Designing an antibody Fv against Escherichia coli HyaE

This site on the hydrogenase-1 operon protein HyaE mixes acidic and basic side chains with aromatic rings. A binder has to cover the rings while compensating any charged groups it takes out of water.

Target sequence: MSNDTPFDALWQRMLARGWTPVSESRLDDWLTQAPDGVVLLSSDPKRTPEVSDNPVMIGELLREFPDYTWQVAIADLEQSEAIGDRFGVFRFPATLVFTGGNYRGVLNGIHPWAELINLMRGLVEPQQERAS

Starting design, the first lead: VH: QVQLVQSGAEVKKPGASVKVSCKASGYTSIYSVVHWVRQAPGQGLEWMGRILIEDGSTKYAPRLQDRVTMTRDTSTSTVYMELSSLRSEDTAVYYCARWDEEMNMYWGQGTTVTVSS VL: DVVMTQSPLSLPVTLGQPASISCKSSQSLQFTKSLNFLNWFQQRPGQSPRRLIYWASNRASGVPDRFSGSGSGTDFTLKISRVEAEDVGVYYCMQTYTAPRTFGQGTRLEIK

A model of the two together, with the target as the first chain:
């Protein structure tokens, strides 16, 4: 019943990973409890079937950065659009990345693994202190 | 470099509708958003709404939502804004603004719509 | 709707001197520790607007470094370190924290 669409199935798989649903209005509160966090903005796999693998790839990605205590929020299609508007994100699926309570940037769309690792490294690695 | 070209000026009577086009030239991505903003004579800017290019989803300013419709045609790289039940206070310059995923913003040249009896 | 209030509304400035424009919002635009959903736009006479600053302090591509933004919460400032003749126009702040997006009433910058 709840898995009748490809998105319903994707959503259930993300919930089964223990990931937390969020709305745009509650996201700030969630980030207070999750200073090292990622927010997964969903895409409809009916239009883009390859997005069904995104949760596995994000889960594996976070294991490659073990210096952080990652927590994962997920947004359904409606909330993904609302959060995307706020952050200027127009390519889905997308992953917003936060460390130390600070927004680091976004992983837009689907990427080959080597590219995804390099993008994430660029977001989370320390910047030169003089640049701040 | 993306350039946005809007359709020409329009003169309308109260109660009519207007449909303004905004065509992108140069390289464009479906991963973008188009906002519409208007400016009444001698006044500031008012946000009207936006359309996501990939799936056509729209959000409108609440005070206009019953009268505004935004659509897109990805095959011609064109976005449309239609405003119905025109009133004299709808007299304004109407701008489209396109954002890409690299945070670049491009504006159309503006379209003057005059509503007079 | 979030009300955005700019001051001053008219700003005559001597060429080469600094200028400063204030924008205050009716509610906080701060999201998380340091992210503020506030933008600054410039509209030169007879032209379309262009974005100068996004998220309170980030300069948009192609914007000269004499423009800077600062502030957080409800109070924001746009500064021009040395005003040039091409800076004449109207400056608007705009919030993107919540729909509808709303602009300030504008600040007209003129060379005196």
């Amino acid at each position: 019943m709840s898995n009748d669409t490809p998105f319903d199935a994707l959503w259930q798989r993300m919930l089964a990973r223990g990931w937390t649903p969020v709305s745009e209005s509650r996201l700030d509160d969630w980030l207070t409890q999750a200073p090292d966090g990622v927010v997964l903005l969903s895409s409809d796999p009916k239009r883009t079937p390859e997005v069904s693998d995104n949760p596995v790839m994000i889960g594996e990605l976070l294991r490659e950065f073990p210096d952080y205590t990652w927590q994962v929020a997920i947004a359904d299609l409606e909330q993904s659009e609302a959060i995307g508007d706020r952050f200027g994100v127009f390519r889905f699926p997308a992953t917003l990345v936060f460390t130390g309570g600070n927004y680091r940037g976004v992983l837009n769309g689907i990427h080959p693994w080597a590219e995804l690792i390099n993008l994430m490294r660029g977001l989370v690695e320390p910047q030169q202190e003089r640049a701040s | 470099q993306v350039q946005l070209v809007q359709s020409g000026a329009e003169v309308k009577k109260p109660g009519a509708s207007v449909k303004v086009s905004c065509k992108a030239s140069g390289y464009t991505s479906i991963y973008s958003v188009v906002h519409w903003v208007r400016q009444a004579p001698g006044q500031g800017l008012e946000w009207m709404g936006r359309i996501l290019i990939e799936d056509g989803s729209t959000k409108y300013a609440p005070r206009l939502q019953d009268r505004v419709t935004m659509t897109r045609d990805t095959s011609t790289s064109t976005v449309y804004m239609e405003l119905s039940s025109l009133r004299s206070e709808d007299t304004a310059v109407y701008y489209c603004a396109r954002w890409d995923e690299e945070m670049n913003m491009y504006w159309g040249q503006g379209t003057t719509v005059t509503v007079s009896s | 709707d979030v009300v955005m209030t700019q001051s001053p509304l008219s700003l005559p400035v001597t060429l080469g001197q600094p200028a400063s424009i204030s924008c205050k919002s009716s509610q906080s635009l701060q999201f998380t520790k340091s992210l503020n959903f506030l933008n600054w736009f410039q509209q030169r006479p007879g032209q379309s607007p262009r974005r100068l600053i996004y998220w309170a302090s980030n300069r948009a591509s192609g914007v000269p470094d004499r423009f800077s933004g600062s502030g957080s919460g409800t109070d924001f400032t746009l500064k021009i370190s040395r005003v040039e003749a091409e800076d004449v126009g109207v400056y608007y702040c705009m919030q993107t924290y919540t729909a509808p997006r709303t602009f300030g009433q504008g600040t007209r910058l003129e060379i005196k």

None of these binders has been made or assayed, so all structures and outcomes are predictions. Numbering runs sequentially along each chain and follows no antibody scheme.

Design 1 combines heavy-chain S57→H and K59→Y with light-chain F31→V and F37→W. Heavy-chain S57 hydrogen-bonds to target E81, and heavy-chain K59 forms a salt bridge with target D85. Both phenylalanines rest against target R86 and F87, and light-chain F31 also meets target L27, D28 and L31. Is binding preserved?

Result: No, predicted binding is greatly reduced. No reliable pose emerges, and no single substitution can be blamed. The start remains the current lead.

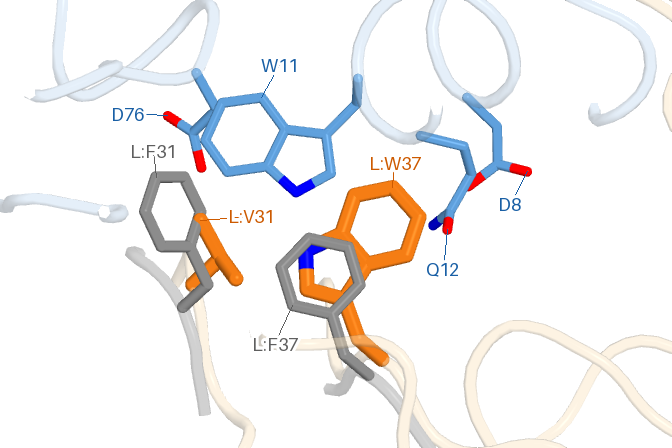
Light-chain F31→V and F37→W, with the old binder laid onto the new pose, are shown with old side chains gray, new ones orange, and target D8, W11, Q12 and D76 blue. Here and below, any dashes link polar atoms that lie close in one sampled model; some don't hold up in repeat predictions, and the text doesn't count them.

Design 2 makes heavy-chain S57→N, changing the CDR-H2 serine that hydrogen-bonds to target E81. Is the interaction likely to be reinforced?

Result: No, it is predicted to stay much as it is. Asparagine keeps the hydrogen bond, suggesting that either polar side chain serves. The substitution is not kept.

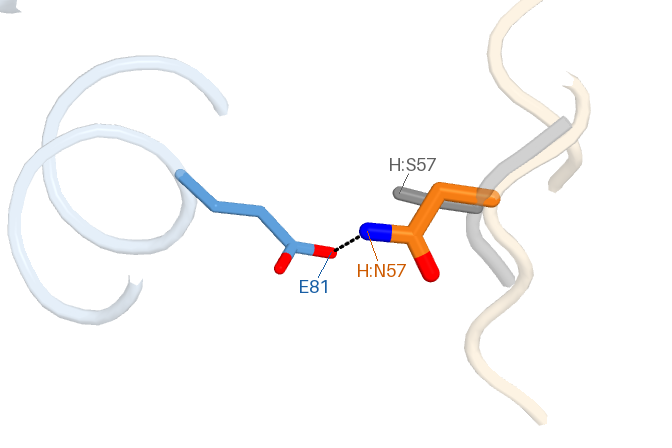
Heavy-chain S57→N is shown beside target E81.

Design 3 makes heavy-chain K59→L, replacing a CDR-H2 salt-bridge partner of target D85. Might it bind more poorly?

Result: Yes, far poorer binding is expected, and the design is dropped. Its pose is uncertain, but leucine cannot pair with a carboxylate, so the lost charge is a plausible cause.

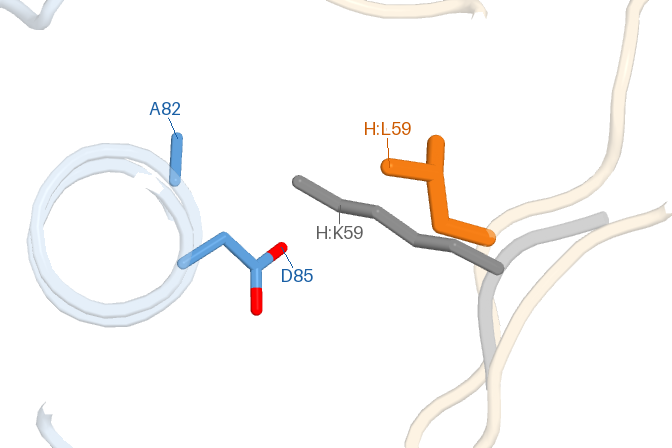
Heavy-chain K59→L is shown with target A82 and D85.

Design 4 combines heavy-chain W99→E and E101→Y with light-chain T32→I and T96→Y. In order, the old residues contact target F90, pair with target R91, contact target L31 and graze target R86. How is recognition affected?

Result: Predicted recognition suffers slightly, so the current lead stays. Heavy-chain E99 still meets target F90, and light-chain I32 adds a backbone hydrogen bond to target D28. Losing the salt bridge to target R91 may offset such gains, though no substitution is isolated.

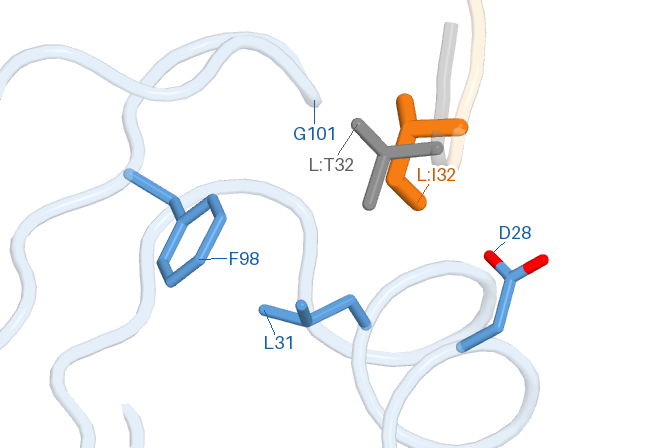
Light-chain T32→I is shown with target D28, L31, F98 and G101.

Design 5 makes heavy-chain M103→F in CDR-H3, where methionine has no lasting target contact. Is binding preserved?

Result: Yes, predicted binding is essentially preserved. The ring reaches target G88, but the light chain loses contacts with target L31 and Y103, perhaps cancelling any gain. Methionine stays.

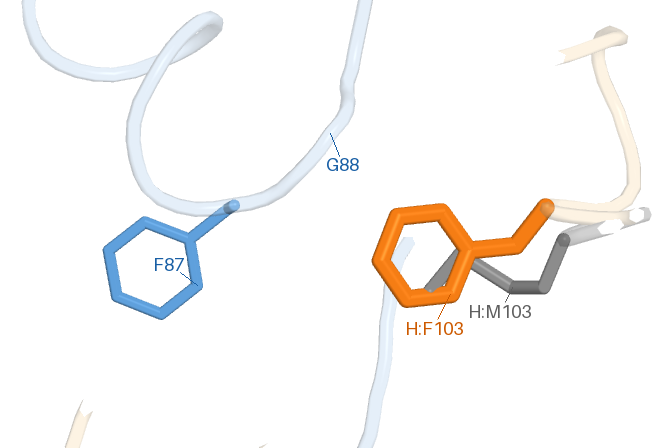
Heavy-chain M103→F is shown with target F87 and G88.

Design 6 makes light-chain L35→S in CDR-L1, where leucine lies against target F87 and Y103. Is this likely to reinforce the interaction?

Result: No, it is predicted to be severely undermined, and the design is set aside. Serine may be too small to support the loop here, but without a dependable pose the cause remains open.

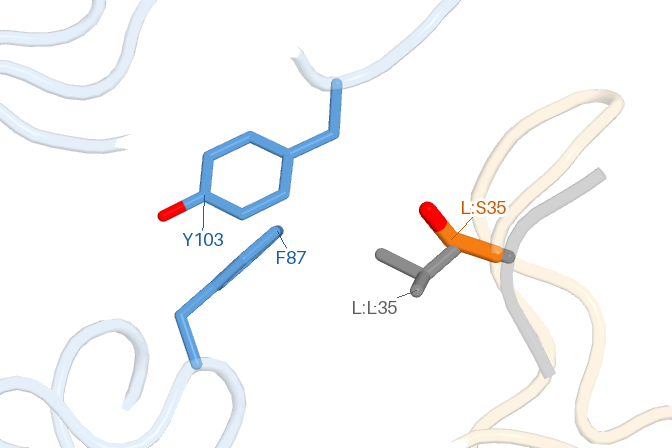
Light-chain L35→S is shown with target F87 and Y103.

Design 7 makes light-chain S34→D at a CDR-L1 position that only brushes target N102. Might poorer binding be expected?

Result: No, it is predicted to bind better and becomes the current lead. Aspartate also only brushes target N102, so the contacts do not explain the gain.

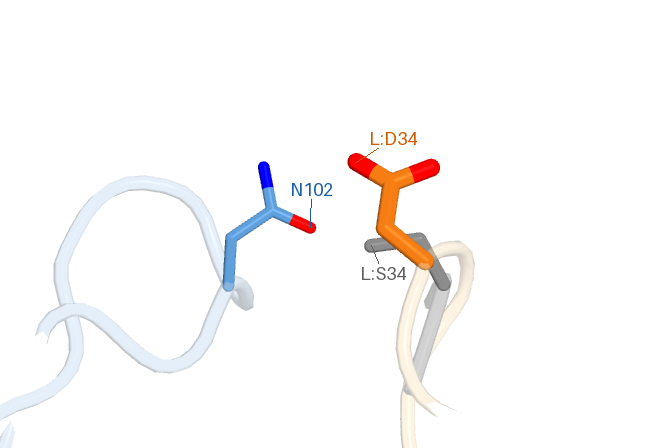
Light-chain S34→D is shown beside target N102.

Design 8 combines heavy-chain D55→S with light-chain F37→L, A99→K and R101→Y. Heavy-chain D55 contacts target R47. On the light chain, F37 covers target R86 and F87, A99 has no stable partner, and R101 hydrogen-bonds to the backbone of target D85. What happens to recognition?

Result: Predicted recognition improves greatly, and all four substitutions enter the current lead. Light-chain K99, in CDR-L3, forms a salt bridge with target D85 as heavy-chain K59 loses its own. Light-chain L37 still meets target R86, while the other two new residues make only glancing contact. Light-chain K33 gains a hydrogen bond to the backbone of target G100. The new lysine may be better placed for charge pairing, but the credit belongs to the group.

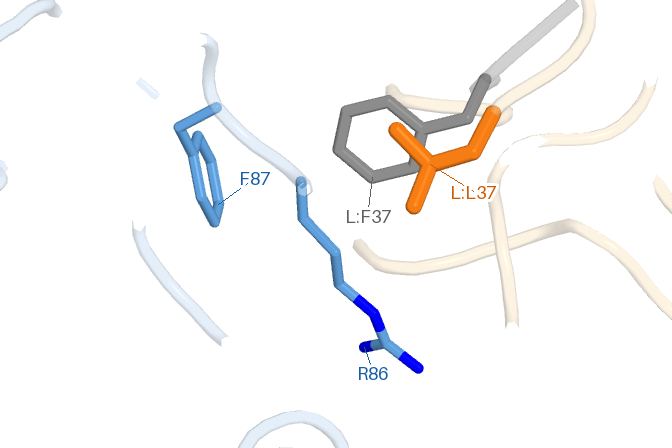
Light-chain F37→L is shown with target R86 and F87.

Design 9 makes light-chain Y97→L in CDR-L3. Tyrosine hydrogen-bonds to target D28 and lies against target R86, with which it also shares a backbone hydrogen bond. Is binding preserved?

Result: Yes, modelled binding is about the same, and tyrosine stays. Leucine retains both contacts with target R86, suggesting that the bond to target D28 is dispensable.

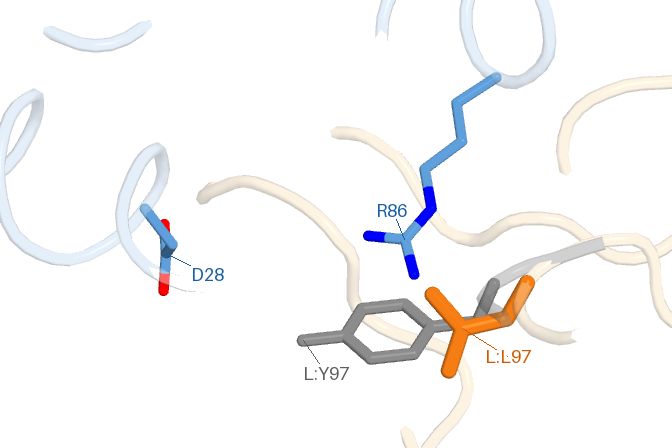
Light-chain Y97→L is shown with target D28 and R86.

Design 10 combines heavy-chain R50→S with light-chain D34→N, L37→E and T96→Y. The arginine forms salt bridges with target E81 and D85, the aspartate now hydrogen-bonds to target N102, and the leucine contacts target R86, which the threonine grazes. Is the interaction likely to be reinforced?

Result: No, its predicted strength is similar, and the current lead stands. The arginine's bridges vanish, light-chain E37 pairs with target R86, and light-chain N34 and Y96 gain backbone hydrogen bonds with target Y103 and R86, respectively. The pose shifts, so gains may balance losses in a different arrangement.

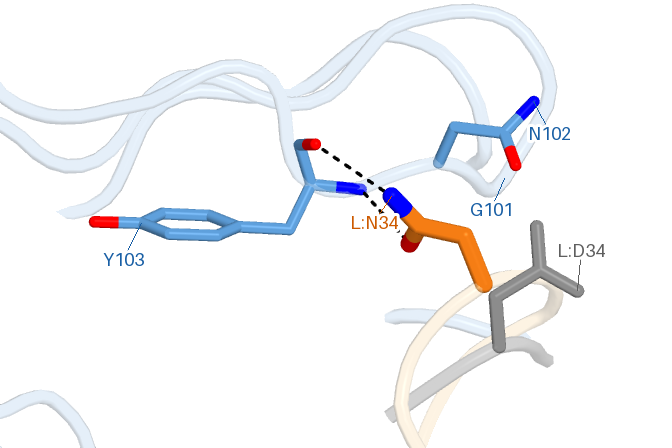
Light-chain D34→N is shown with target G101, N102 and Y103.

Design 11 makes light-chain D34→N alone, changing the hydrogen-bond partner of target N102. Might it bind more poorly?

Result: No, similar binding is expected, and aspartate stays. Asparagine rests on target N102 and bonds to the backbone of target Y103, so a negative charge seems unnecessary here.

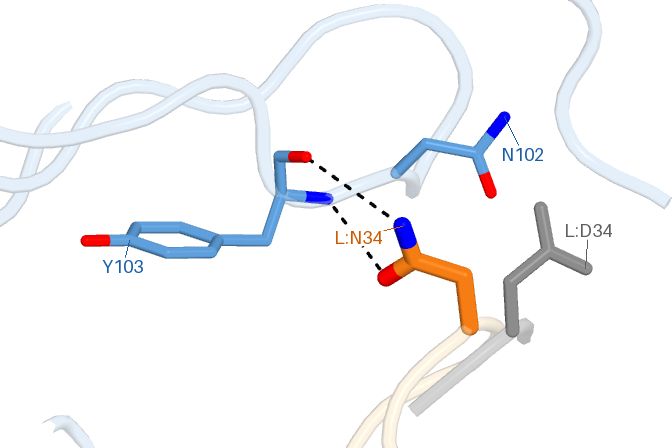
Light-chain D34→N is shown with target N102 and Y103.

Design 12 combines light-chain K33→H, L35→M, T96→D and Y97→H. In order, the old residues bond to the backbone of target G100, contact target F87, graze target R86, and engage target D28 and R86. How does recognition respond?

Result: Predicted recognition suffers, and the design is dropped. Light-chain M35 and H97 still meet target F87 and R86, respectively, but the hydrogen bonds to target G100 and D28 disappear. Losing the first may matter, although the four effects cannot be separated.

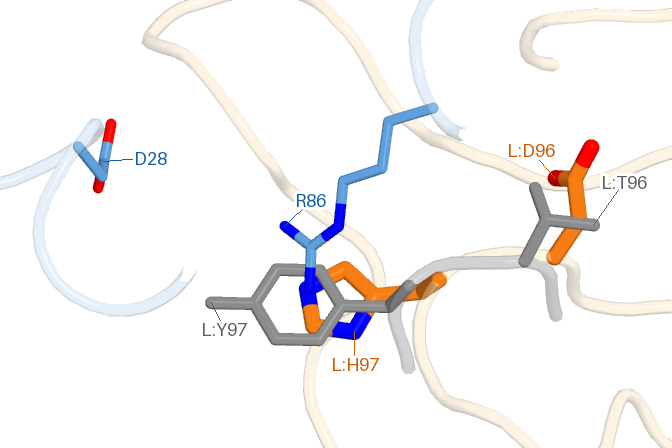
Light-chain Y97→H and T96→D are shown with target D28 and R86.

Design 13 makes light-chain Y97→D, replacing the tyrosine that engages target D28 and R86. Is binding preserved?

Result: No, predicted binding is reduced, so tyrosine stays. Aspartate adds a salt bridge with target R86, but light-chain K33 loses its bond to target G100. Since leucine is tolerated here, the new charge pair may not repay the cost of shedding water.

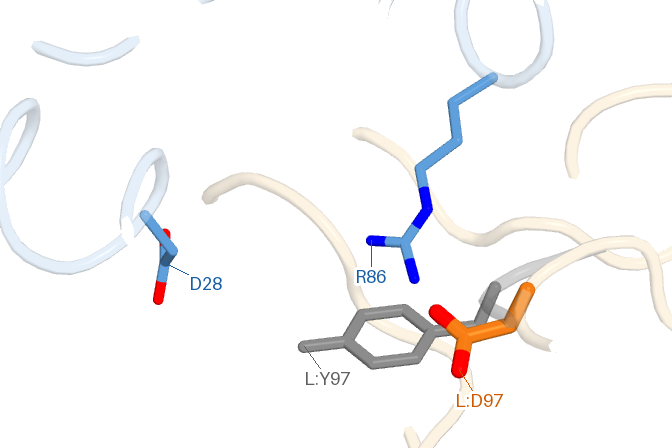
Light-chain Y97→D is shown with target D28 and R86.

Design 14 makes light-chain L35→N, where leucine now rests on target F87. Is the interaction likely to be reinforced?

Result: Yes, it is predicted to be reinforced, and this becomes the current lead. Asparagine only skims target Y103, while light-chain T32 settles against target F87 and Y103. The gain may come from a rearranged loop. Serine's poor showing here comes from an earlier lead, so the two are not directly comparable.

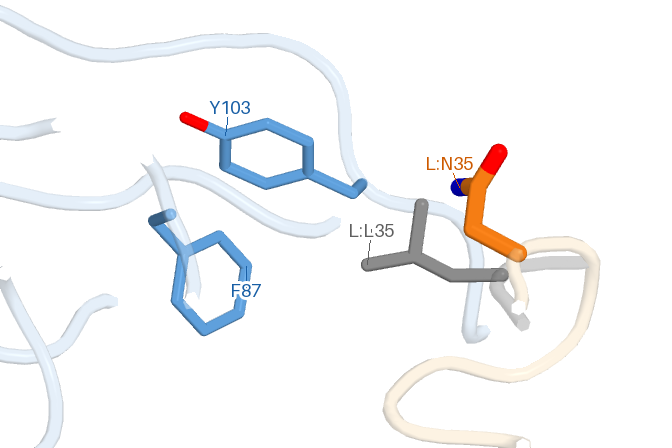
Light-chain L35→N is shown with target F87 and Y103.

Design 14 is the best overall and is predicted to bind far better than the start. It carries heavy-chain D55→S and light-chain S34→D, L35→N, F37→L, A99→K and R101→Y.

Final sequence: VH: QVQLVQSGAEVKKPGASVKVSCKASGYTSIYSVVHWVRQAPGQGLEWMGRILIESGSTKYAPRLQDRVTMTRDTSTSTVYMELSSLRSEDTAVYYCARWDEEMNMYWGQGTTVTVSS VL: DVVMTQSPLSLPVTLGQPASISCKSSQSLQFTKDNNLLNWFQQRPGQSPRRLIYWASNRASGVPDRFSGSGSGTDFTLKISRVEAEDVGVYYCMQTYTKPYTFGQGTRLEIK

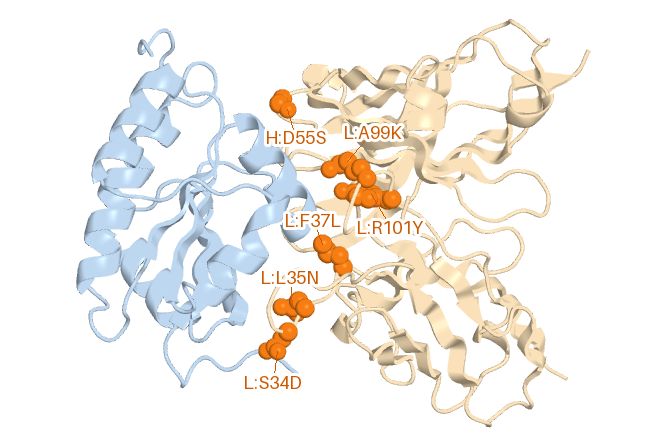
The final complex is shown with the target pale blue, the binder pale orange, and side chains that differ from the start as orange spheres.

The predictions favor a lysine beside target D85, supplied from heavy-chain 59 or light-chain 99, and a hydrogen-bond donor at heavy-chain 57 for target E81. In the best design, heavy-chain R50 pairs with both acids, and heavy-chain E54 pairs with target R47. Aromatic and aliphatic side chains provide the cover: heavy-chain Y31, V33 and L52 on target F90, light-chain F31, L37 and Y97 on target R86, and light-chain W55, helped by light-chain T32, on target F87 and Y103.

On the light chain, the predictions also favor aspartate or asparagine at 34, asparagine at 35 in the final setting, and tyrosine or leucine at 97. They argue against aspartate at light-chain 97, serine at light-chain 35 in the starting setting, and removing the lysine partner of target D85 without supplying another.